Designing a minibinder against a Stentor coeruleus protein-tyrosine-phosphatase

The target is a protein-tyrosine-phosphatase from Stentor coeruleus: MANRFFENFSQVEKNLYIGDLLTSIDYNTLLKYNINFILVCGEELSCRYPQDFTYKHLPIKDTPSTPIDQYFDDAFKFISIGLKRGSVLVHCAQARSRSVSIILSYLMKSRQIKYSKALEILKKHHPQAEPNSGFHKQLLQYEREVVKSSSCMNSIF

The starting minibinder is: MSEEYRKLAEEVERLMDELLREAEKSKDKEEVEEIRKEFEEVKKLIRSVKGNIRVLRYAIALFKLVKKNLKRKGVDLELIREALQVVRDMLKKA

Predicted starting complex, target first:
């Protein structure tokens, strides 16, 4: 029986990927997709191949009380730099909550879209996306901080 | 009870036994004992029929890659514990 190596591995946009622990240790898959930058989203997770890839470690605990929003700007910078230079993998253990929340924060800021739209976009590629209840609340607050209103767009005229 | 579930559960446990034997090669006997306890917890969850076939197939794929990593780079207790934690969490959520 052939197991699916890519069960929780998805392409979110050009050169941007989300994955789980299996993805992060599958060296051949990392090379196949030209992954150069790896954002590790979990306190229990490690940087597996530090001689071969550029890592950033966000020691995020997957609980509603965890202040994941403290990592959003660092994640934005790392992903943005990584996408200019190659392909980026953002992963946690199961690719359901922590890495999902980081990707959503990136999409909201980079595309200037609301949380609900970012989640809709991500679920088309990665239907298992399900931030925990605390991360959900923090993403809604982040929307208010970084997404400019449409009235701001209109005032450009 | 599903014959497919039972066969997959047996394969997961065989892989877990192989990983534990690799862990037992480590000189850090205190950590190996903690890992042994973690293996028993996961086996208990598998035997209670709390997981689904999808979780067992994922565990097989993950543990095979862990085993491959250990053969390349030697004993890595941290990787074994990470993999056990992922499978444990998936089984508890089912």
């Amino acid at each position: 029986m052939a197991n699916r190596f890519f069960e929780n591995f998805s392409q979110v946009e050009k050169n941007l990927y989300i994955g789980d622990l299996l993805t992060s240790i599958d060296y051949n898959t990392l090379l196949k997709y030209n992954i150069n930058f790896i954002l590790v989203c979990g306190e229990e997770l490690s940087c597996r191949y530090p001689q071969d890839f550029t890592y950033k470690h966000l020691p995020i605990k997957d609980t509603p009380s965890t202040p994941i929003d403290q990592y959003f700007d660092d994640a934005f910078k790392f992903i943005s730099i990584g996408l200019k230079r190659g392909s980026v993998l953002v992963h946690c253990a199961q690719a359901r909550s922590r890495s999902v929340s980081i990707i959503l924060s990136y999409l909201m800021k980079s595309r200037q879209i609301k949380y609900s739209k970012a989640l809709e976009i991500l679920k088309k590629h990665h239907p298992q996306a399900e931030p925990n209840s605390g991360f959900h609340k923090q993403l809604l607050q982040y929307e208010r901080e970084v997404v400019k209103s449409s009235s701001c767009m209109n005032s450009i005229f | 009870m599903s014959e497919e579930y039972r066969k997959l559960a047996e394969e997961v446990e065989r892989l877990m036994d192989e990983l534990l034997r690799e862990a037992e090669k480590s000189k850090d006997k205190e950590e190996v004992e903690e890992i042994r306890k973690e293996f028993e917890e996961v086996k208990k969850l598998i035997r209670s029929v709390k997981g689904n076939i999808r979780v067992l197939r994922y565990a097989i794929a993950l543990f095979k890659l862990v085993k491959k990593n250990l053969k390349r780079k030697g004993v890595d207790l941290e990787l074994i514990r990470e993999a056990l934690q992922v499978v444990r969490d998936m089984l508890k959520k089912a």

All structures and binding effects described here are computed predictions, not measurements.

The first variant changes the binder's Met90 to Ser and is predicted to bind more weakly than the starting design. Met90, on helix 4, rests against the target's Gln94, and serine is probably too short to keep that contact. The binder's Arg54 also stops packing against target Glu7. The starting design remains the template, the best design so far and the one that receives the next mutation.

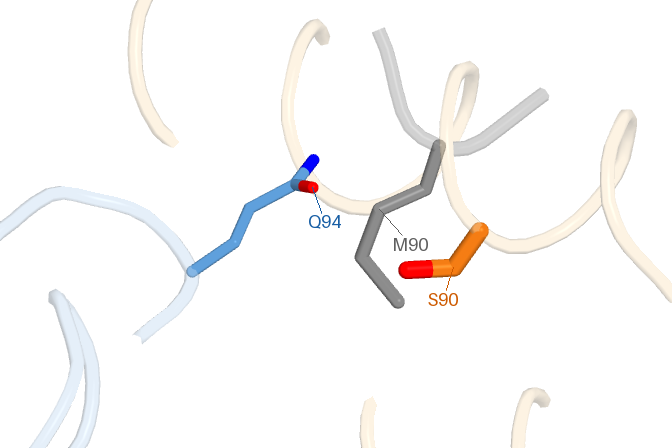
Met90 to Ser beside target Gln94, with the old side chain in gray, the new one in orange and the target in blue. The close-ups each come from a single predicted structure, whose polar contacts are dashed; only those that persist from model to model count as bonds in the text.

Changing Leu19 to Ile gives a variant predicted to bind more tightly. Neither side chain at this helix 1 position makes steady contact with the target, and the binder's Arg54 loses its salt bridge to target Glu7, so the contacts do not explain the gain. This variant becomes the template.

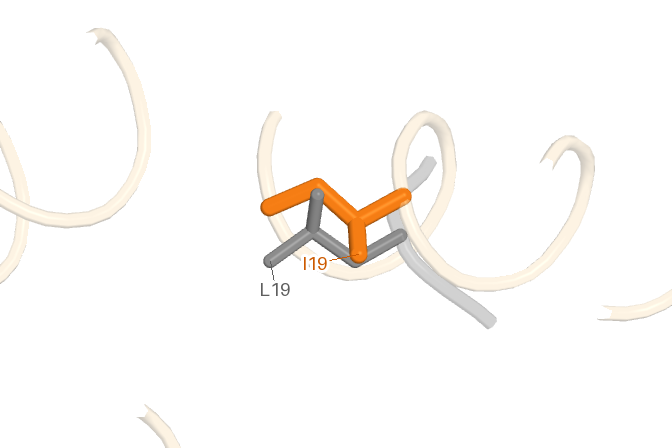
Leu19 to Ile, with no target residue near enough to show.

Val55 to Ile, on helix 3, leaves predicted binding about the same. Neither residue has a lasting contact with the target, so the extra carbon appears to add nothing. The template keeps its valine.

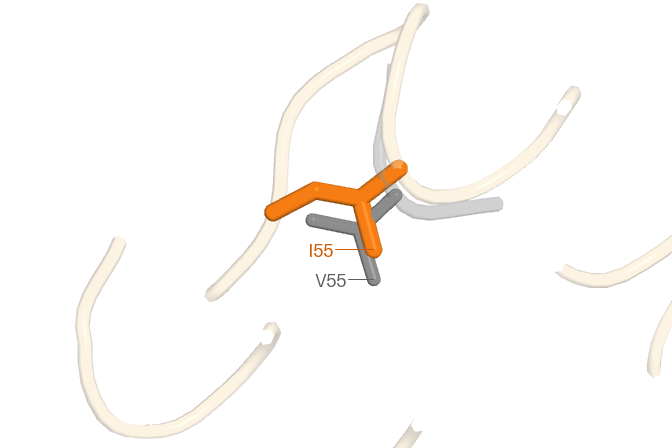
Val55 to Ile, with no target residue in range.

With Glu78 mutated to Leu, the binder is predicted to bind more weakly. The glutamate, on helix 4, hydrogen bonds to the target's Ser46, whereas leucine only grazes target Glu44. A hydrocarbon side chain seems a poor partner for this polar part of the loop, and the mutation is dropped.

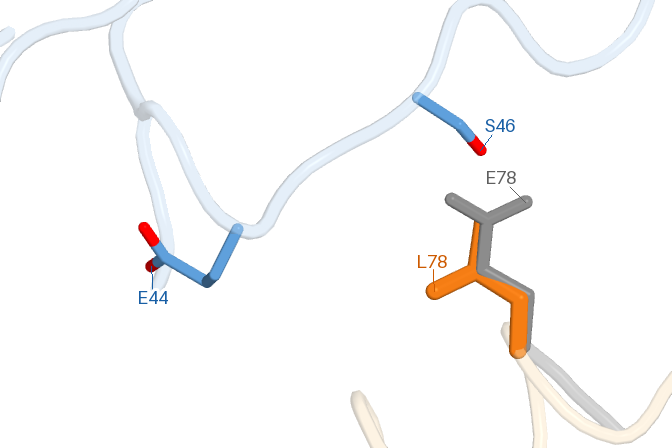
Glu78 to Leu near target Glu44 and Ser46.

The next variant combines Asn69 to Glu with Met90 to Thr, and is predicted to bind more weakly. Asn69, on helix 3, hydrogen bonds to the target's Tyr49 and the backbone of its Ile25. Glutamate keeps the bond to Tyr49 and packs against it, but loses the backbone bond. The binder's Lys73 also leaves Tyr49, while its Arg54 regains the salt bridge to target Glu7. Thr90 just brushes target Gln94, as Met90 does in this template. Either mutation could be responsible, and neither is kept.

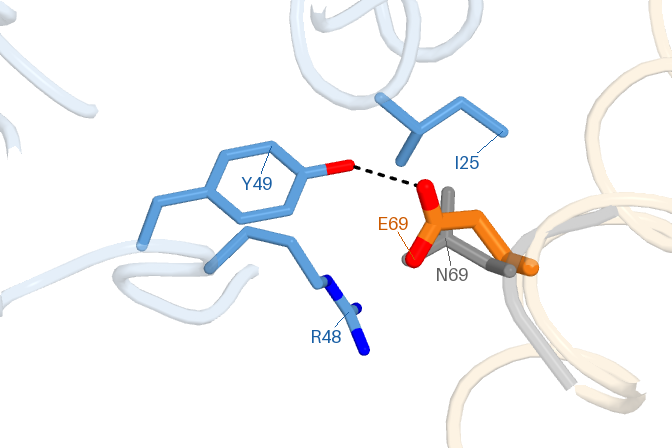
Asn69 to Glu among target Ile25, Arg48 and Tyr49.

Ala83 to Asn together with Lys93 to Arg is predicted to bind far more weakly. The variant has no reliable bound position, so its contacts cannot be read. In the template, both residues lie on helix 4, where Ala83 lightly touches the target's Leu21 and Lys93 has no steady partner. A larger, polar residue may fit badly beside that leucine, but the two effects cannot be separated. The template stands.

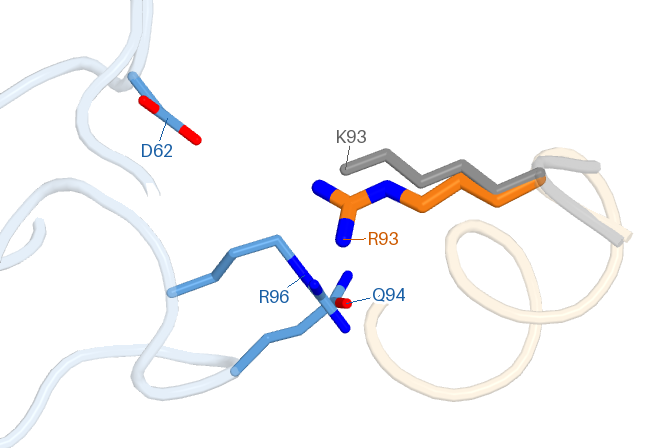
Lys93 to Arg, laid onto the template's pose, with target Asp62, Gln94 and Arg96.

Pairing Val55 to Ile with Asn69 to Ile yields a variant predicted to bind more tightly. Ile69 gives up the asparagine's hydrogen bonds and packs against the target's Ile25, while the binder's Lys73 loses contact with target Tyr49. Ile55 still has no steady target contact and made little difference alone, so the gain probably comes from position 69. Hydrophobic packing on Ile25 seems worth more than polar bonds that must compete with water. Both mutations enter the template.

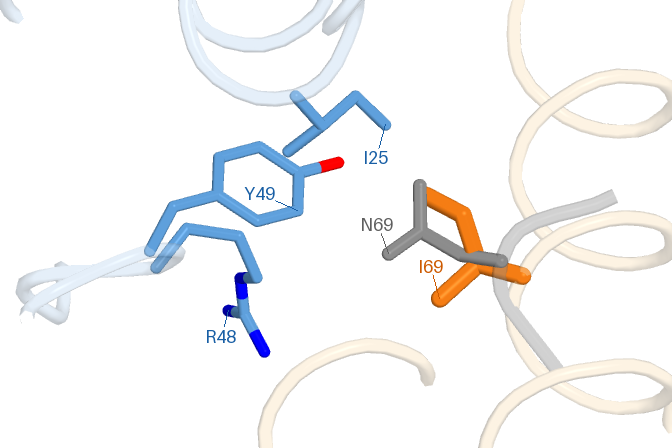
Asn69 to Ile with target Ile25, Arg48 and Tyr49.

A variant carrying Asp76 to Met and Ala83 to Glu is predicted to bind much more weakly, and no dependable complex emerges. In the template, Asp76 sits in the loop between helices 3 and 4 and forms a salt bridge with the target's Arg48. Methionine cannot make that bridge, and Glu83 would bring a charge close to the target's hydrophobic Leu21. Either could do the damage, and both are discarded.

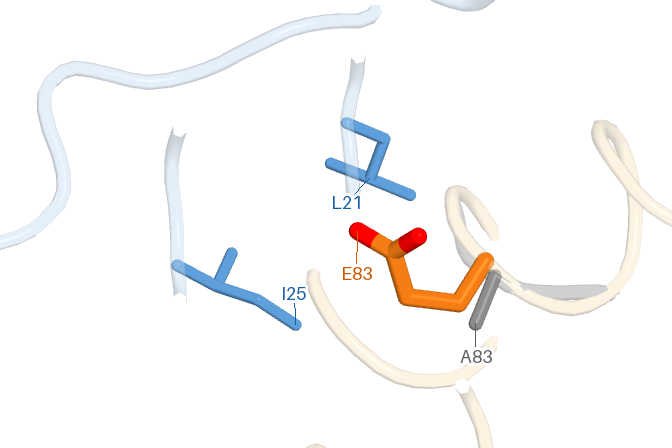
Ala83 to Glu, overlaid on the template's pose, beside target Leu21 and Ile25.

When Lys73 to Arg is combined with Glu78 to Gln, the design is predicted to bind more tightly. Arg73, on helix 3, packs against the target's Tyr49, where the lysine had no steady contact. Gln78 hydrogen bonds to the backbone of target Glu44, while the glutamate only skimmed Glu44 and Ser46 in this template. The binder's Glu82 also gains a bond to the backbone of target Ser46. Glutamine removes a negative charge near an acidic residue and, unlike leucine, can still hydrogen bond, which may explain its fit. The gain belongs to the pair, and both are carried forward.

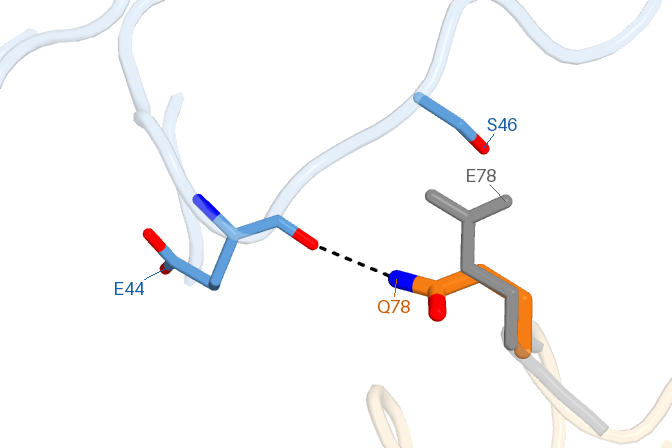
Glu78 to Gln next to target Glu44 and Ser46.

Glu82 to Thr, on helix 4, makes little difference to predicted binding. The glutamate packs on the target's Leu21 and Leu45, hydrogen bonds to Ser46 and forms a salt bridge with Arg48. Threonine packs only on Leu21 and Glu44, and the binder shifts. Its Leu65 leaves target Leu22, its Arg73 leaves target Tyr49, and its Gln78 trades the bond to target Glu44 for packing. Meanwhile, its Val86 and Asp89 pick up target Gln94, which may offset the losses. The template retains Glu82.

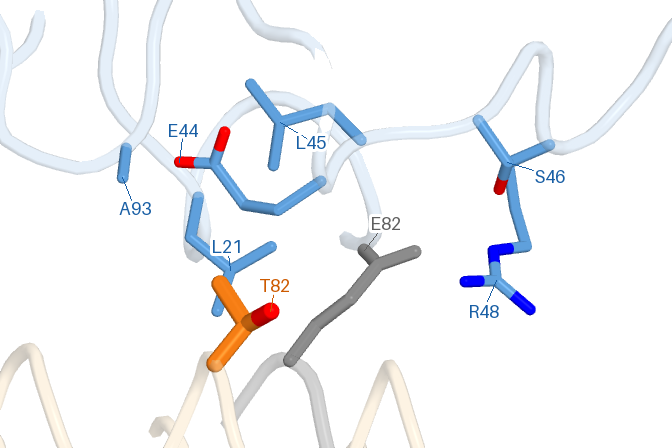
Glu82 to Thr with target Leu21, Glu44, Leu45, Ser46, Arg48 and Ala93.

Predicted binding is also about unchanged by Arg73 to Tyr, although the tyrosine loses the arginine's packing on target Tyr49. That contact therefore seems dispensable, which hints that Gln78 supplied more of the earlier pair's gain. Arg73 stays.

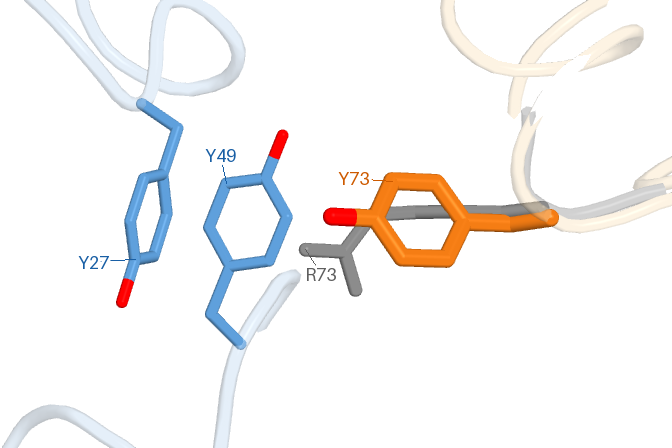
Arg73 to Tyr near target Tyr27 and Tyr49.

Mutating Asp76 to Tyr and Ala83 to Glu produces a binder predicted to bind far more weakly, with no trustworthy placement on the target. Like methionine, tyrosine lacks the charge for a salt bridge with target Arg48. Every variant that replaces Ala83 has lost its bound position, suggesting a need for a small residue beside target Leu21, though each carries a second mutation. The template is unchanged.

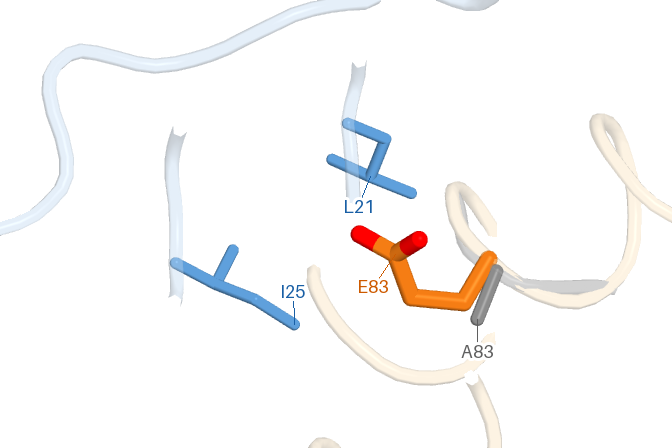
Ala83 to Glu, superimposed on the template's pose, with target Leu21 and Ile25.

The variant with Leu62 to Ala and Asp76 to Ser is predicted to bind much more weakly. Leu62, on helix 3, packs against the target's Leu21 and Leu22, while alanine only grazes Leu22 and Ile25. Ser76 reduces the salt bridge with target Arg48 to a hydrogen bond. The binder's Tyr58 gains a bond to the backbone of target Leu22, but its Gln78 loses the one to target Glu44. Poorer hydrophobic packing and the missing charge pair may both contribute, and neither mutation is retained.

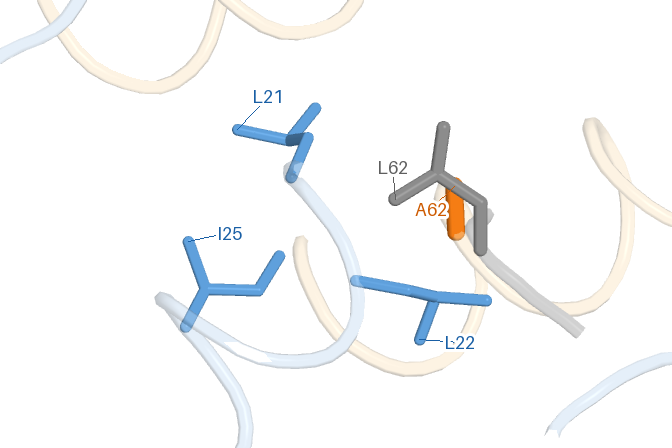
Leu62 to Ala facing target Leu21, Leu22 and Ile25.

Leu65 to Met with Gln85 to Gly is predicted to bind about as tightly as the template. On helix 3, methionine covers the same target residues as leucine (Leu22, Ile25 and Asp26), consistent with their similar size and hydrophobicity. On helix 4, glycine gives up only a glancing contact with target Glu44. The template stays as it is.

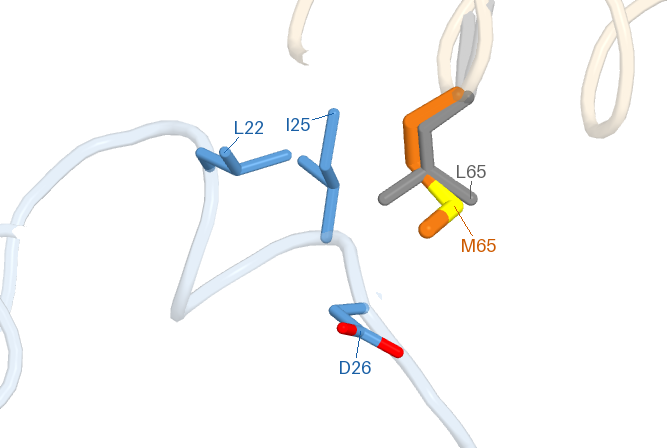
Leu65 to Met against target Leu22, Ile25 and Asp26.

Together, Ala61 to Val and Glu82 to Asp are predicted to bind far more weakly. On helix 3, Ala61 packs on the target's Phe6, while valine meets Leu22 instead. The shorter Asp82 loses the glutamate's contacts and sits near the like charge of target Glu44. The binder's Asp89 gains a bond to target Gln94, but its Tyr58, Leu62 and Leu65 lose packing on target Asp20, Leu21 and Leu22, respectively. Since threonine was tolerated at 82, charge repulsion or the bulkier Val61 seems a likelier cause than the loss of glutamate itself. Both mutations are set aside.

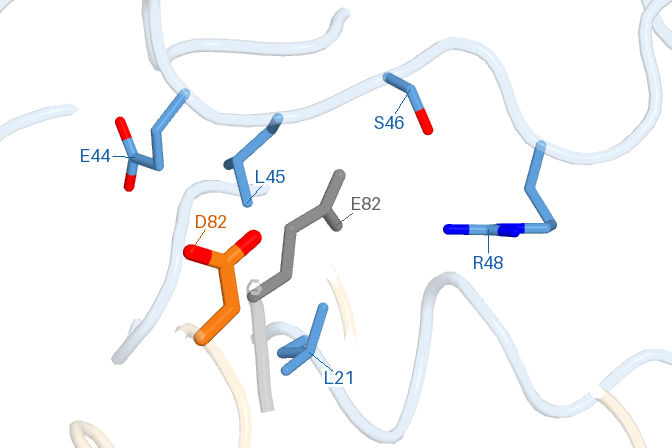
Glu82 to Asp with target Leu21, Glu44, Leu45, Ser46 and Arg48.

Introducing Arg73 to Trp and Leu79 to Trp gives a variant predicted to bind much more weakly. Trp73 leaves the target's Tyr49 and only brushes Arg48. Trp79, on helix 4, packs on target Ile25 and Arg48 as leucine does. However, the binder loses the Asp76 salt bridge to target Arg48, the Gln78 bond to target Glu44 and the Glu82 packing on target Leu21. The large rings may crowd out neighboring contacts, though neither is tested alone, and they are not kept.

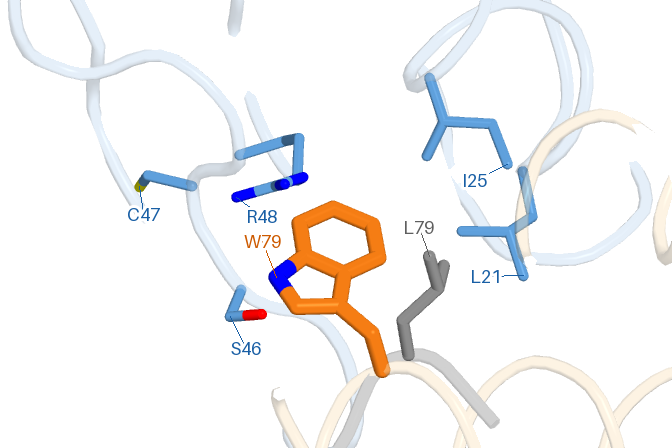
Leu79 to Trp among target Leu21, Ile25, Ser46, Cys47 and Arg48.

The best design carries Leu19 to Ile, Val55 to Ile, Asn69 to Ile, Lys73 to Arg and Glu78 to Gln. It has a confidently modelled interface and is predicted to bind far more tightly than the starting design.

Its sequence is: MSEEYRKLAEEVERLMDEILREAEKSKDKEEVEEIRKEFEEVKKLIRSVKGNIRILRYAIALFKLVKKILKRRGVDLQLIREALQVVRDMLKKA

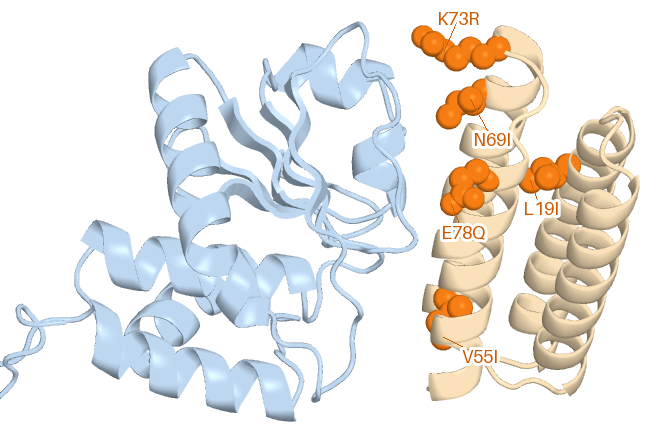
The final complex, with the target in pale blue, the binder in pale orange and the mutated side chains as orange spheres.

For this target, the predictions favor medium-sized hydrophobic side chains over its Leu21, Leu22 and Ile25, supplied by the binder's Leu62, Leu65 (or Met), Ile69, Leu79 and Val86. At one edge, the binder's Arg57, Tyr58 and Ala61 rest on target Phe6, with Tyr58 also hydrogen bonding to target Asp20. Binder position 90 does better with methionine than serine beside target Gln94.

Along the target's loop from Glu44 to Arg48, the predictions favor polar partners on the binder: Asp76 for Arg48, a neutral hydrogen bonder such as Gln78 for the Glu44 backbone, and Glu82 for Ser46 and Arg48, although Thr82 fares about as well. They argue against leucine at 78. With less certainty, because the mutations came in pairs, they also argue against enlarging Ala61 or Ala83, shrinking Leu62, removing the charge at 76, putting glutamate at 69 or aspartate at 82, and placing tryptophans at both 73 and 79.